# Substitutions in an antibody Fv against a heavy-metal-associated domain

The target was a heavy-metal-associated domain-containing protein from Pseudomonadota: MQTVTLKVDGMKCGGCAANVEKQLNAENGIGHVSASHTEKSVIVSYDPEVTSLANIIETIEDAGFDVLLIGDYDQLAS

Starting Fv, numbered sequentially along each chain: VH: QVQLQESGPGLVKPSETLSLTCTVSGFSVSSYNMHWVRQAPGKGLEWLGVIFYTGDAMYNTPFTSRLTISVDTSKNQFSLKLSSVTAADTAVYYCARLTDEAFAHWGQGTLVTVSS VL: EIVLTQSPDFQSVTPKEKVTITCRASQSVDSYLHWYQQKPDQSPKLLIKHATTLESGIPSRFSGSGSGTDFTLTINSLEAEDAATYYCQQSKRKRLTFGQGTKLEIK

Folding the sequences together gives this model.
Amino acid sequence: MQTVTLKVDGMKCGGCAANVEKQLNAENGIGHVSASHTEKSVIVSYDPEVTSLANIIETIEDAGFDVLLIGDYDQLAS
Amino acid sequence: QVQLQESGPGLVKPSETLSLTCTVSGFSVSSYNMHWVRQAPGKGLEWLGVIFYTGDAMYNTPFTSRLTISVDTSKNQFSLKLSSVTAADTAVYYCARLTDEAFAHWGQGTLVTVSS
Amino acid sequence: EIVLTQSPDFQSVTPKEKVTITCRASQSVDSYLHWYQQKPDQSPKLLIKHATTLESGIPSRFSGSGSGTDFTLTINSLEAEDAATYYCQQSKRKRLTFGQGTKLEIK
Repeated sequence: MQTVTLKVDGMKCGGCAANVEKQLNAENGIGHVSASHTEKSVIVSYDPEVTSLANIIETIEDAGFDVLLIGDYDQLAS
Repeated sequence: QVQLQESGPGLVKPSETLSLTCTVSGFSVSSYNMHWVRQAPGKGLEWLGVIFYTGDAMYNTPFTSRLTISVDTSKNQFSLKLSSVTAADTAVYYCARLTDEAFAHWGQGTLVTVSS
Repeated sequence: EIVLTQSPDFQSVTPKEKVTITCRASQSVDSYLHWYQQKPDQSPKLLIKHATTLESGIPSRFSGSGSGTDFTLTINSLEAEDAATYYCQQSKRKRLTFGQGTKLEIK
């Protein structure tokens, strides 16, 4: 399993975050999913032999939300 | 100082693999998503792909079968390999990093020519 | 795929003039639209992020406006050093795309 944190915009409330979790959990090869509208993040574990990061991003975009390919959400020690 | 520096061969034969390395300083590759962008001579900019701080990569659609981006955290480097190159792959290759969703940091670029 | 179409492709300009470059997106990118300057044999330089926010160290003669599909980069009093190619770029969708570029030359 691989784990990624994605920055996701457009989730306005907990219901939007729950919808993202529901859509991702319906896909093959998905493990843990945690979406947070307040953090604008989706943390997802997946099996790279079954699915891909591109498919995960497409699922989120198809649900109506924007995946930002940015770095600044990364945890720098500071 | 945040700095990015591309390195690798400037000439690659058709059908071979183009291989480049970006060495970064002023930050850790394990803390940022890192990007490759290229520019054919006299043409515009083309996004190639990204490697996430986790080591997961995603590639622009035309390159999914030929492109590999990888990271070496011990050397603070990330790399590009593009297989089965043709003259259409002749370009200046840039490594880059986002800040606030925009490419605030670029390497100097390195020209790779694909020629017999 | 989001296509960004810039206008004009090329413009010959006089110093001290106000210059306007447009970028139109094939679908809404909200404010996830950024502008870059590129001089010959140099890497791109970020000018404007999020449509309107001037990057630190960029002269105030540069400004950006717009949201959704229609965006504008303005140079309010052109300097000779502003001769360059300018690109817009969207970051709303995973396949990041750039406009085709606008080249400014000094008359």

All structures and binding changes here were computed, not measured.

## Light-chain loops and heavy CDR2

Step 1 combined light Tyr32→Val with light Arg93→Gly and gave a much worse predicted binder. In the parent sequence, light Tyr32 in CDR1 hydrogen-bonded to target Asp9 and lay against Leu68, while light Arg93 in CDR3 formed a salt bridge with target Glu61. Neither new side chain could supply those polar interactions, but the variant could not be placed reliably and either substitution might have been responsible.

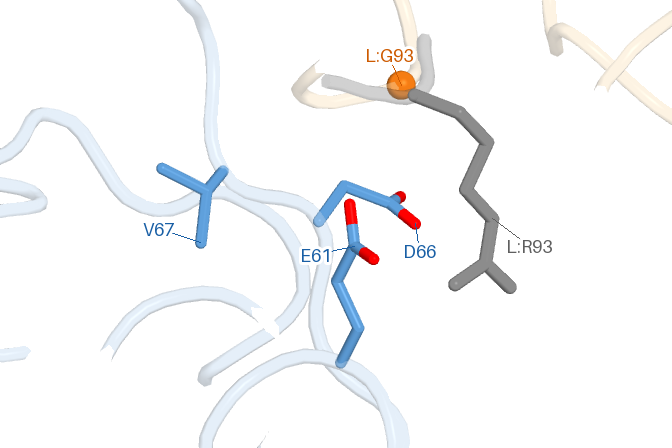
Light Arg93→Gly near target Glu61 and Asp66, with the old side chain gray, the new one orange and target residues blue. Only one of the repeated predictions is pictured each time, with dashes for its possible hydrogen bonds; a bond that most other predictions lack is treated as absent in the text.

Step 2, heavy Met58→Val with light Tyr32→Ile, left predicted binding flat. Heavy Met58 in CDR2 covered target Ala54, Ile57 and Leu69, and the shorter valine stayed on that hydrophobic patch at Leu53 and Ala54. Light Ile32 only grazed target Leu68, suggesting that the tyrosine's hydrogen bond was dispensable. Ties were not carried forward.

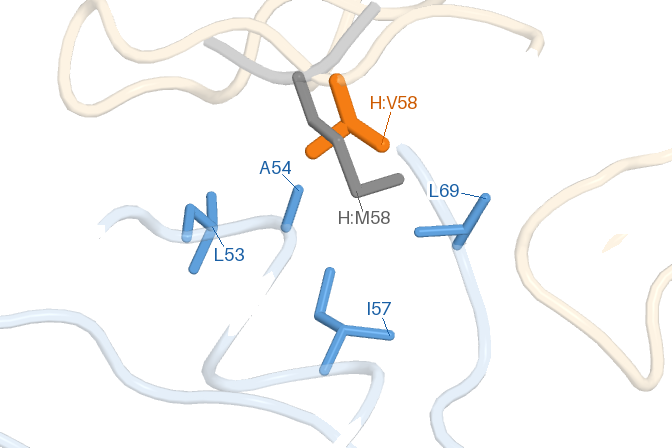
Heavy Met58→Val beside target Leu53, Ala54, Ile57 and Leu69.

Step 3, heavy Met58→Trp with light Asp30→Asn, was predicted to underperform the parent sequence. Light Asp30 sat near target Asp66, so removing its negative charge should have eased a repulsion. The bulky tryptophan may have crowded the patch that methionine fitted, although no dependable model of the complex emerged to show this.

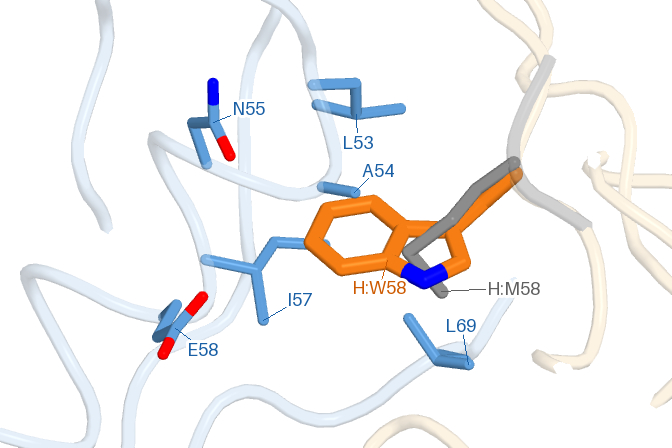
Heavy Met58→Trp beside target Ala54, Ile57, Glu58 and Leu69.

In step 4, heavy Phe52→Trp matched the parent sequence in predicted binding. The phenylalanine, also in CDR2, touched target Leu6, Leu53 and Leu69. Tryptophan kept the latter two and added Ile57 and Tyr73, but heavy Asn33 and Met58 lost some packing. The larger ring apparently fitted without net benefit.

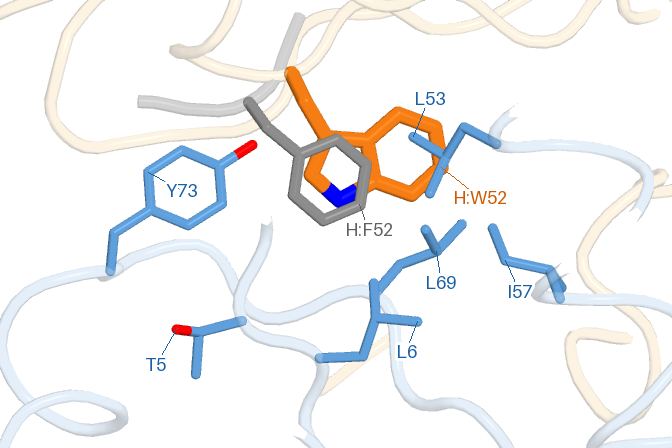
Heavy Phe52→Trp among target Leu6, Leu53, Ile57, Leu69 and Tyr73.

The step 5 variant, heavy Met58→Tyr with heavy Asp100→Tyr, was expected to grip the target far less tightly. Heavy Asp100 in CDR3 had no consistent target contact, and the variant's placement was uncertain. Another aromatic replacing heavy Met58 made crowding plausible, but a disturbed CDR3 conformation could also have explained the loss.

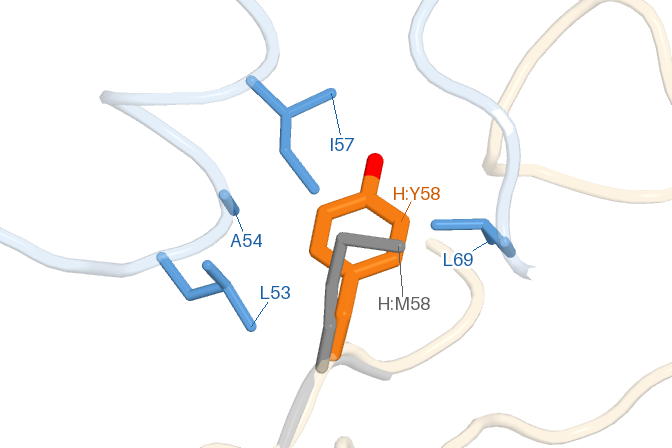
Heavy Met58→Tyr beside target Leu53, Ala54, Ile57 and Leu69.

With heavy Phe52→Gln and heavy Glu101→Val, step 6 ranked far below the parent sequence in predicted binding. Glutamine put a polar group where a ring had met target leucines. Valine removed the charge that let heavy Glu101, lying against target Leu68 and Ile70, pair with target Lys7. Either could have hurt, and there was no trustworthy structure to inspect.

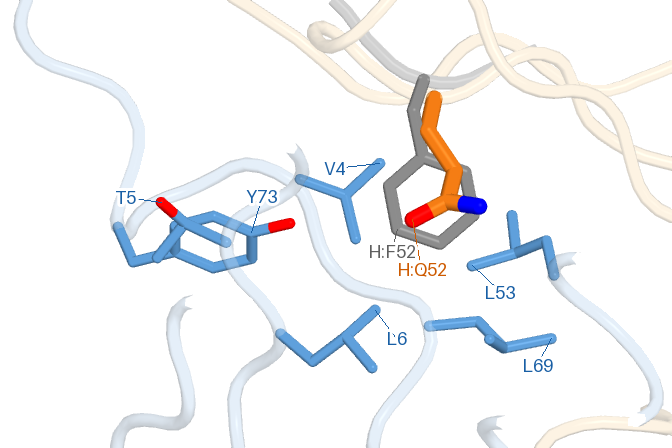
Heavy Phe52→Gln among target Leu6, Leu53 and Leu69.

## Heavy CDR1

Step 7 paired heavy Ser31→Tyr with light Arg93→His, a change predicted to be neutral. The serine had only brushed target Gly71, whereas tyrosine rested on Tyr73 and Ala77. Histidine gave up the salt bridge to target Glu61 and scarcely reached Asp66. A gain and a loss may have cancelled, or neither mattered much.

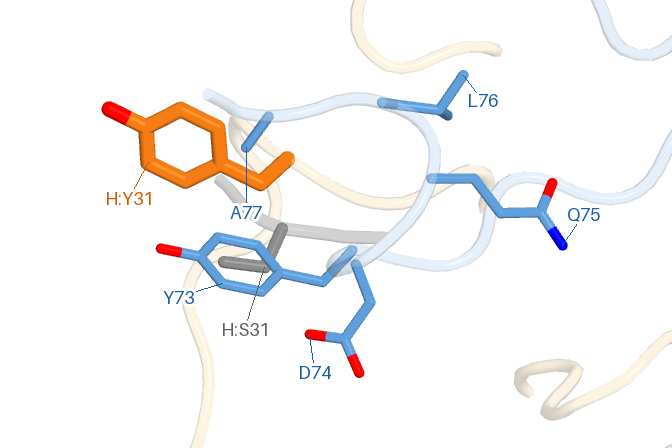
Heavy Ser31→Tyr near target Tyr73 and Ala77.

In step 8, heavy Asn33→Lys with heavy Asp100→Asn sent predicted binding sharply down. Heavy Asn33 hydrogen-bonded to the backbone of target Ile70 and nestled against Ile70 and Gly71, a close fit that a long, charged lysine might not manage. The variant's binding mode was unresolved, however, and as in step 5, losing heavy Asp100 could have contributed.

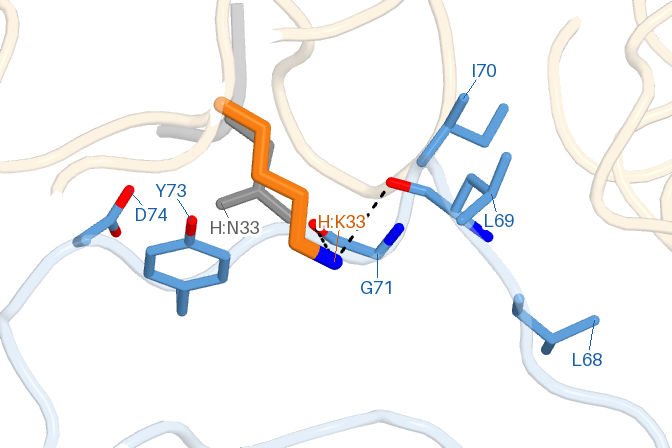
Heavy Asn33→Lys near target Leu69, Ile70 and Gly71.

## Light CDR3 and the acidic patch

Step 9, light Ser91→Val, was predicted to perform like the parent sequence. Serine made marginal contact with target Leu68, and valine settled against Ile70. Light Lys92 gained a salt bridge to target Asp9, but heavy Asn33 lost its hold on target Ile70 and Gly71, so contacts seemed merely to have been traded.

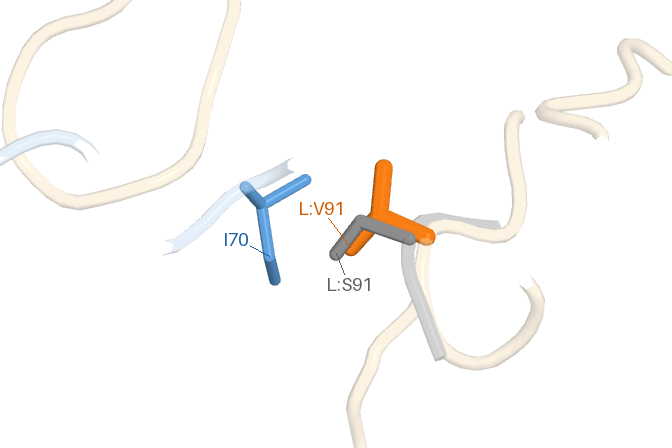
Light Ser91→Val beside target Ile70.

In step 10, light Lys92→Tyr fell short of the parent sequence in modelled binding. The lysine lay against target Asp66 and formed a salt bridge with it, which a neutral ring could not do. The variant had no reliable pose, but this single substitution suggested that the charge pair mattered.

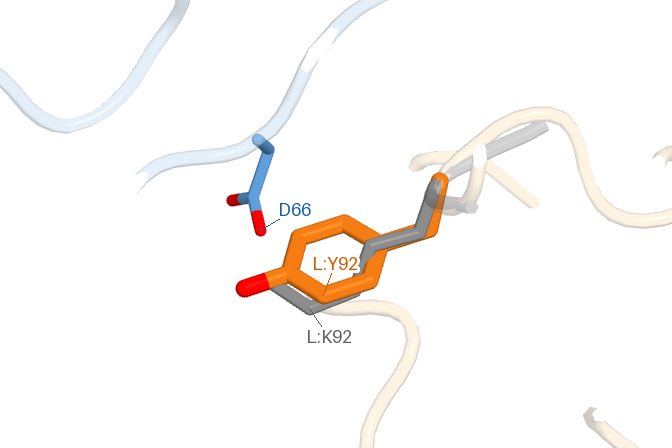
Light Lys92→Tyr beside target Asp66.

The light Lys94→Tyr variant in step 11 was predicted to grip the target more tightly, and it became the parent sequence. Tyrosine gave up the salt bridge to target Glu61 but kept the backbone hydrogen bond to it and the packing on Ile57. It also reached target Leu69 and hydrogen-bonded to Glu58, while light Arg95 gained a salt bridge to that same glutamate. A ring with a polar tip plausibly suited this border between hydrophobic and acidic surface.

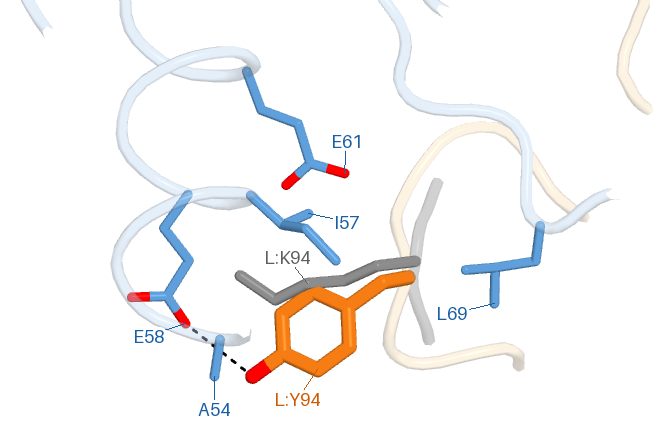
Light Lys94→Tyr among target Ile57, Glu58, Glu61 and Leu69.

## Both chains around target Leu69

With heavy Met58→Phe and heavy Leu98→Val, step 12 ranked far below the new parent sequence as a predicted binder. Phenylalanine touched target Leu53, Ala54 and Ile57, just as methionine had. In CDR3, the shorter valine left target Leu69 for Ile70 and Gly71, and heavy Tyr32 and Glu101 lost packing contacts. Uncovering target Leu69 was one possible cause, and yet another aromatic at heavy 58 was the other.

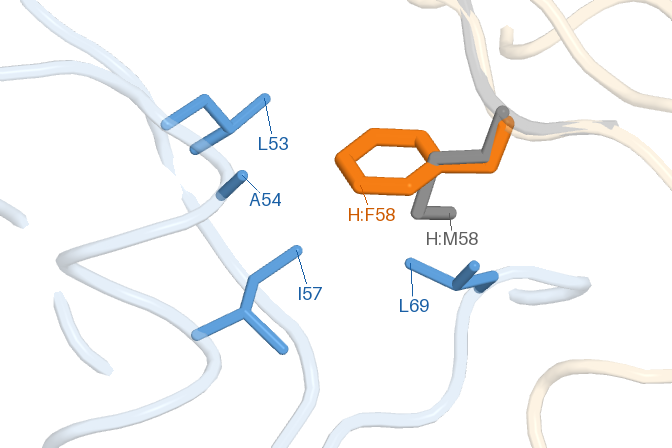
Heavy Met58→Phe beside target Leu53, Ala54, Ile57 and Leu69.

Step 13 combined light Tyr32→Asn with light Tyr94→Lys and gave a much better predicted binder, which became the parent sequence. Light Tyr32 had hydrogen-bonded to target Asp9 and Asp66, whereas asparagine made no lasting contact, and the Fv shifted on the target. The restored light Lys94 lost the tyrosine's bond to target Glu58 but formed a salt bridge with Asp72 and a hydrogen bond to the Val67 backbone. Heavy Asn33 gained hydrogen bonds to target Gly71 and Asp72.

Because the lysine undid step 11, light Tyr32→Asn was the only difference from the start and so accounted for the net gain. Removing the ring may have freed the Fv to settle differently. That could not be the whole story, since isoleucine and valine there had brought no gain in their paired substitutions, and the contacts did not explain why asparagine differed.

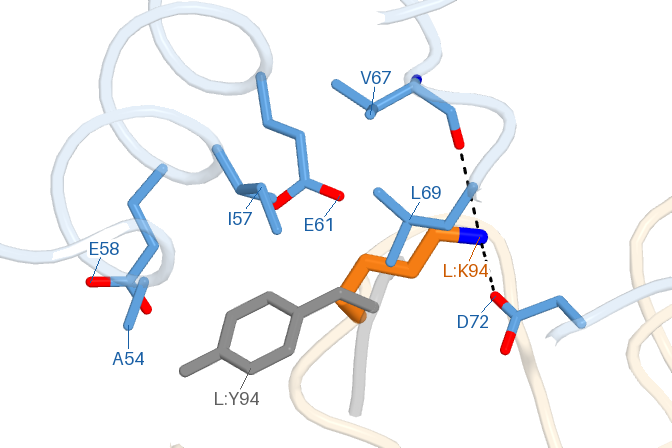
Light Tyr94→Lys among target Ile57, Glu58, Glu61, Val67, Leu69 and Asp72.

## The heavy-chain edge near target Tyr46

In step 14, heavy Asp56→Glu left computed binding level with the parent sequence. Both acids at this CDR2 position hydrogen-bonded to target Tyr46 and the Leu53 backbone. The longer glutamate added packing on target Tyr46, to no evident advantage.

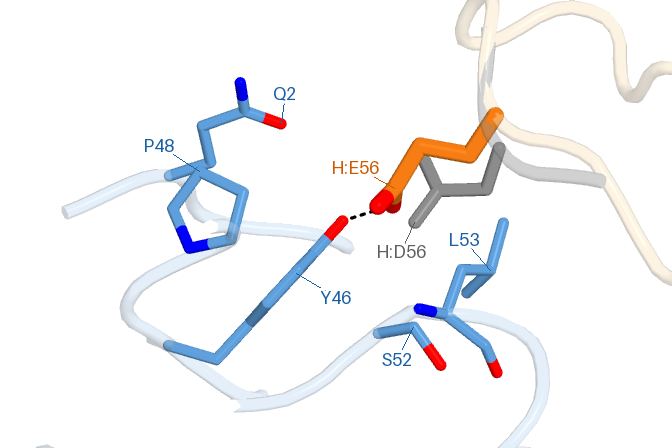
Heavy Asp56→Glu near target Tyr46 and Leu53.

Step 15, heavy Ser31→Lys with heavy Asp56→Glu, was also predicted to perform like the parent sequence. Glutamate repeated its contacts from step 14. Serine had skimmed target Gly71, and lysine added only glancing contacts with Ala77 and Ser78, consistent with a peripheral position.

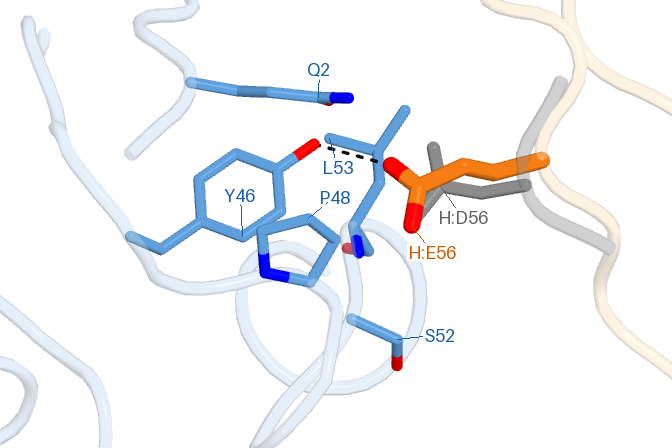
Heavy Asp56→Glu near target Gln2, Tyr46, Ser52 and Leu53.

## The whole interface

The best design came from step 13, carried only light Tyr32→Asn, and was predicted to bind far better than the start: VH: QVQLQESGPGLVKPSETLSLTCTVSGFSVSSYNMHWVRQAPGKGLEWLGVIFYTGDAMYNTPFTSRLTISVDTSKNQFSLKLSSVTAADTAVYYCARLTDEAFAHWGQGTLVTVSS VL: EIVLTQSPDFQSVTPKEKVTITCRASQSVDSNLHWYQQKPDQSPKLLIKHATTLESGIPSRFSGSGSGTDFTLTINSLEAEDAATYYCQQSKRKRLTFGQGTKLEIK

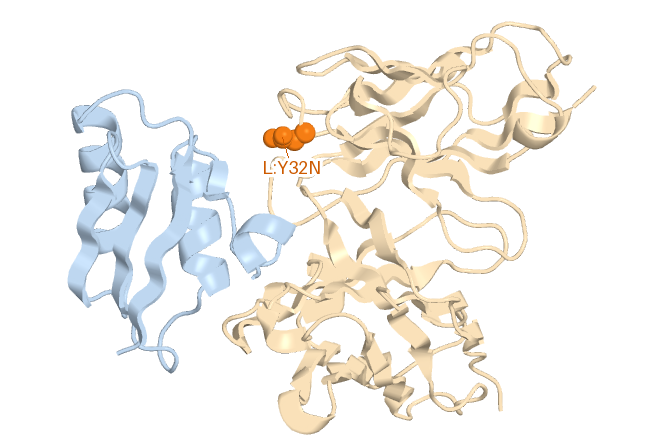
The final complex, with the target pale blue, the binder pale orange and the light Tyr32→Asn side chain as orange spheres.

The predictions favored hydrophobic cover for target Leu53, Ala54, Ile57 and Leu69, with an aromatic at heavy 52 and methionine, or possibly valine, at heavy 58. They favored a basic light CDR3 facing the target's acids: light Lys92 with target Asp66, light Arg93 with Glu61 and Asp62, light Lys94 with Asp72, and light Arg95 with Glu58. Tyrosine was preferred at light 94 while light Tyr32 remained, but the larger gain came from small, polar asparagine at light 32.

In the final model, the heavy chain held target Ile70 to Asp74 through hydrogen bonds from heavy Tyr32, Asn33, Asp100 and Glu101, plus a salt bridge from heavy Arg97. Either acid served at heavy 56, and heavy 31 appeared tolerant.

The clearest substitution to avoid was light Lys92→Tyr. The predictions also disfavored variants with aromatics at heavy 58, lysine at heavy 33, glutamine at heavy 52, valine at heavy 98 or 101, replacements for heavy Asp100, or light Val32 with Gly93, although each of these was seen only within a pair.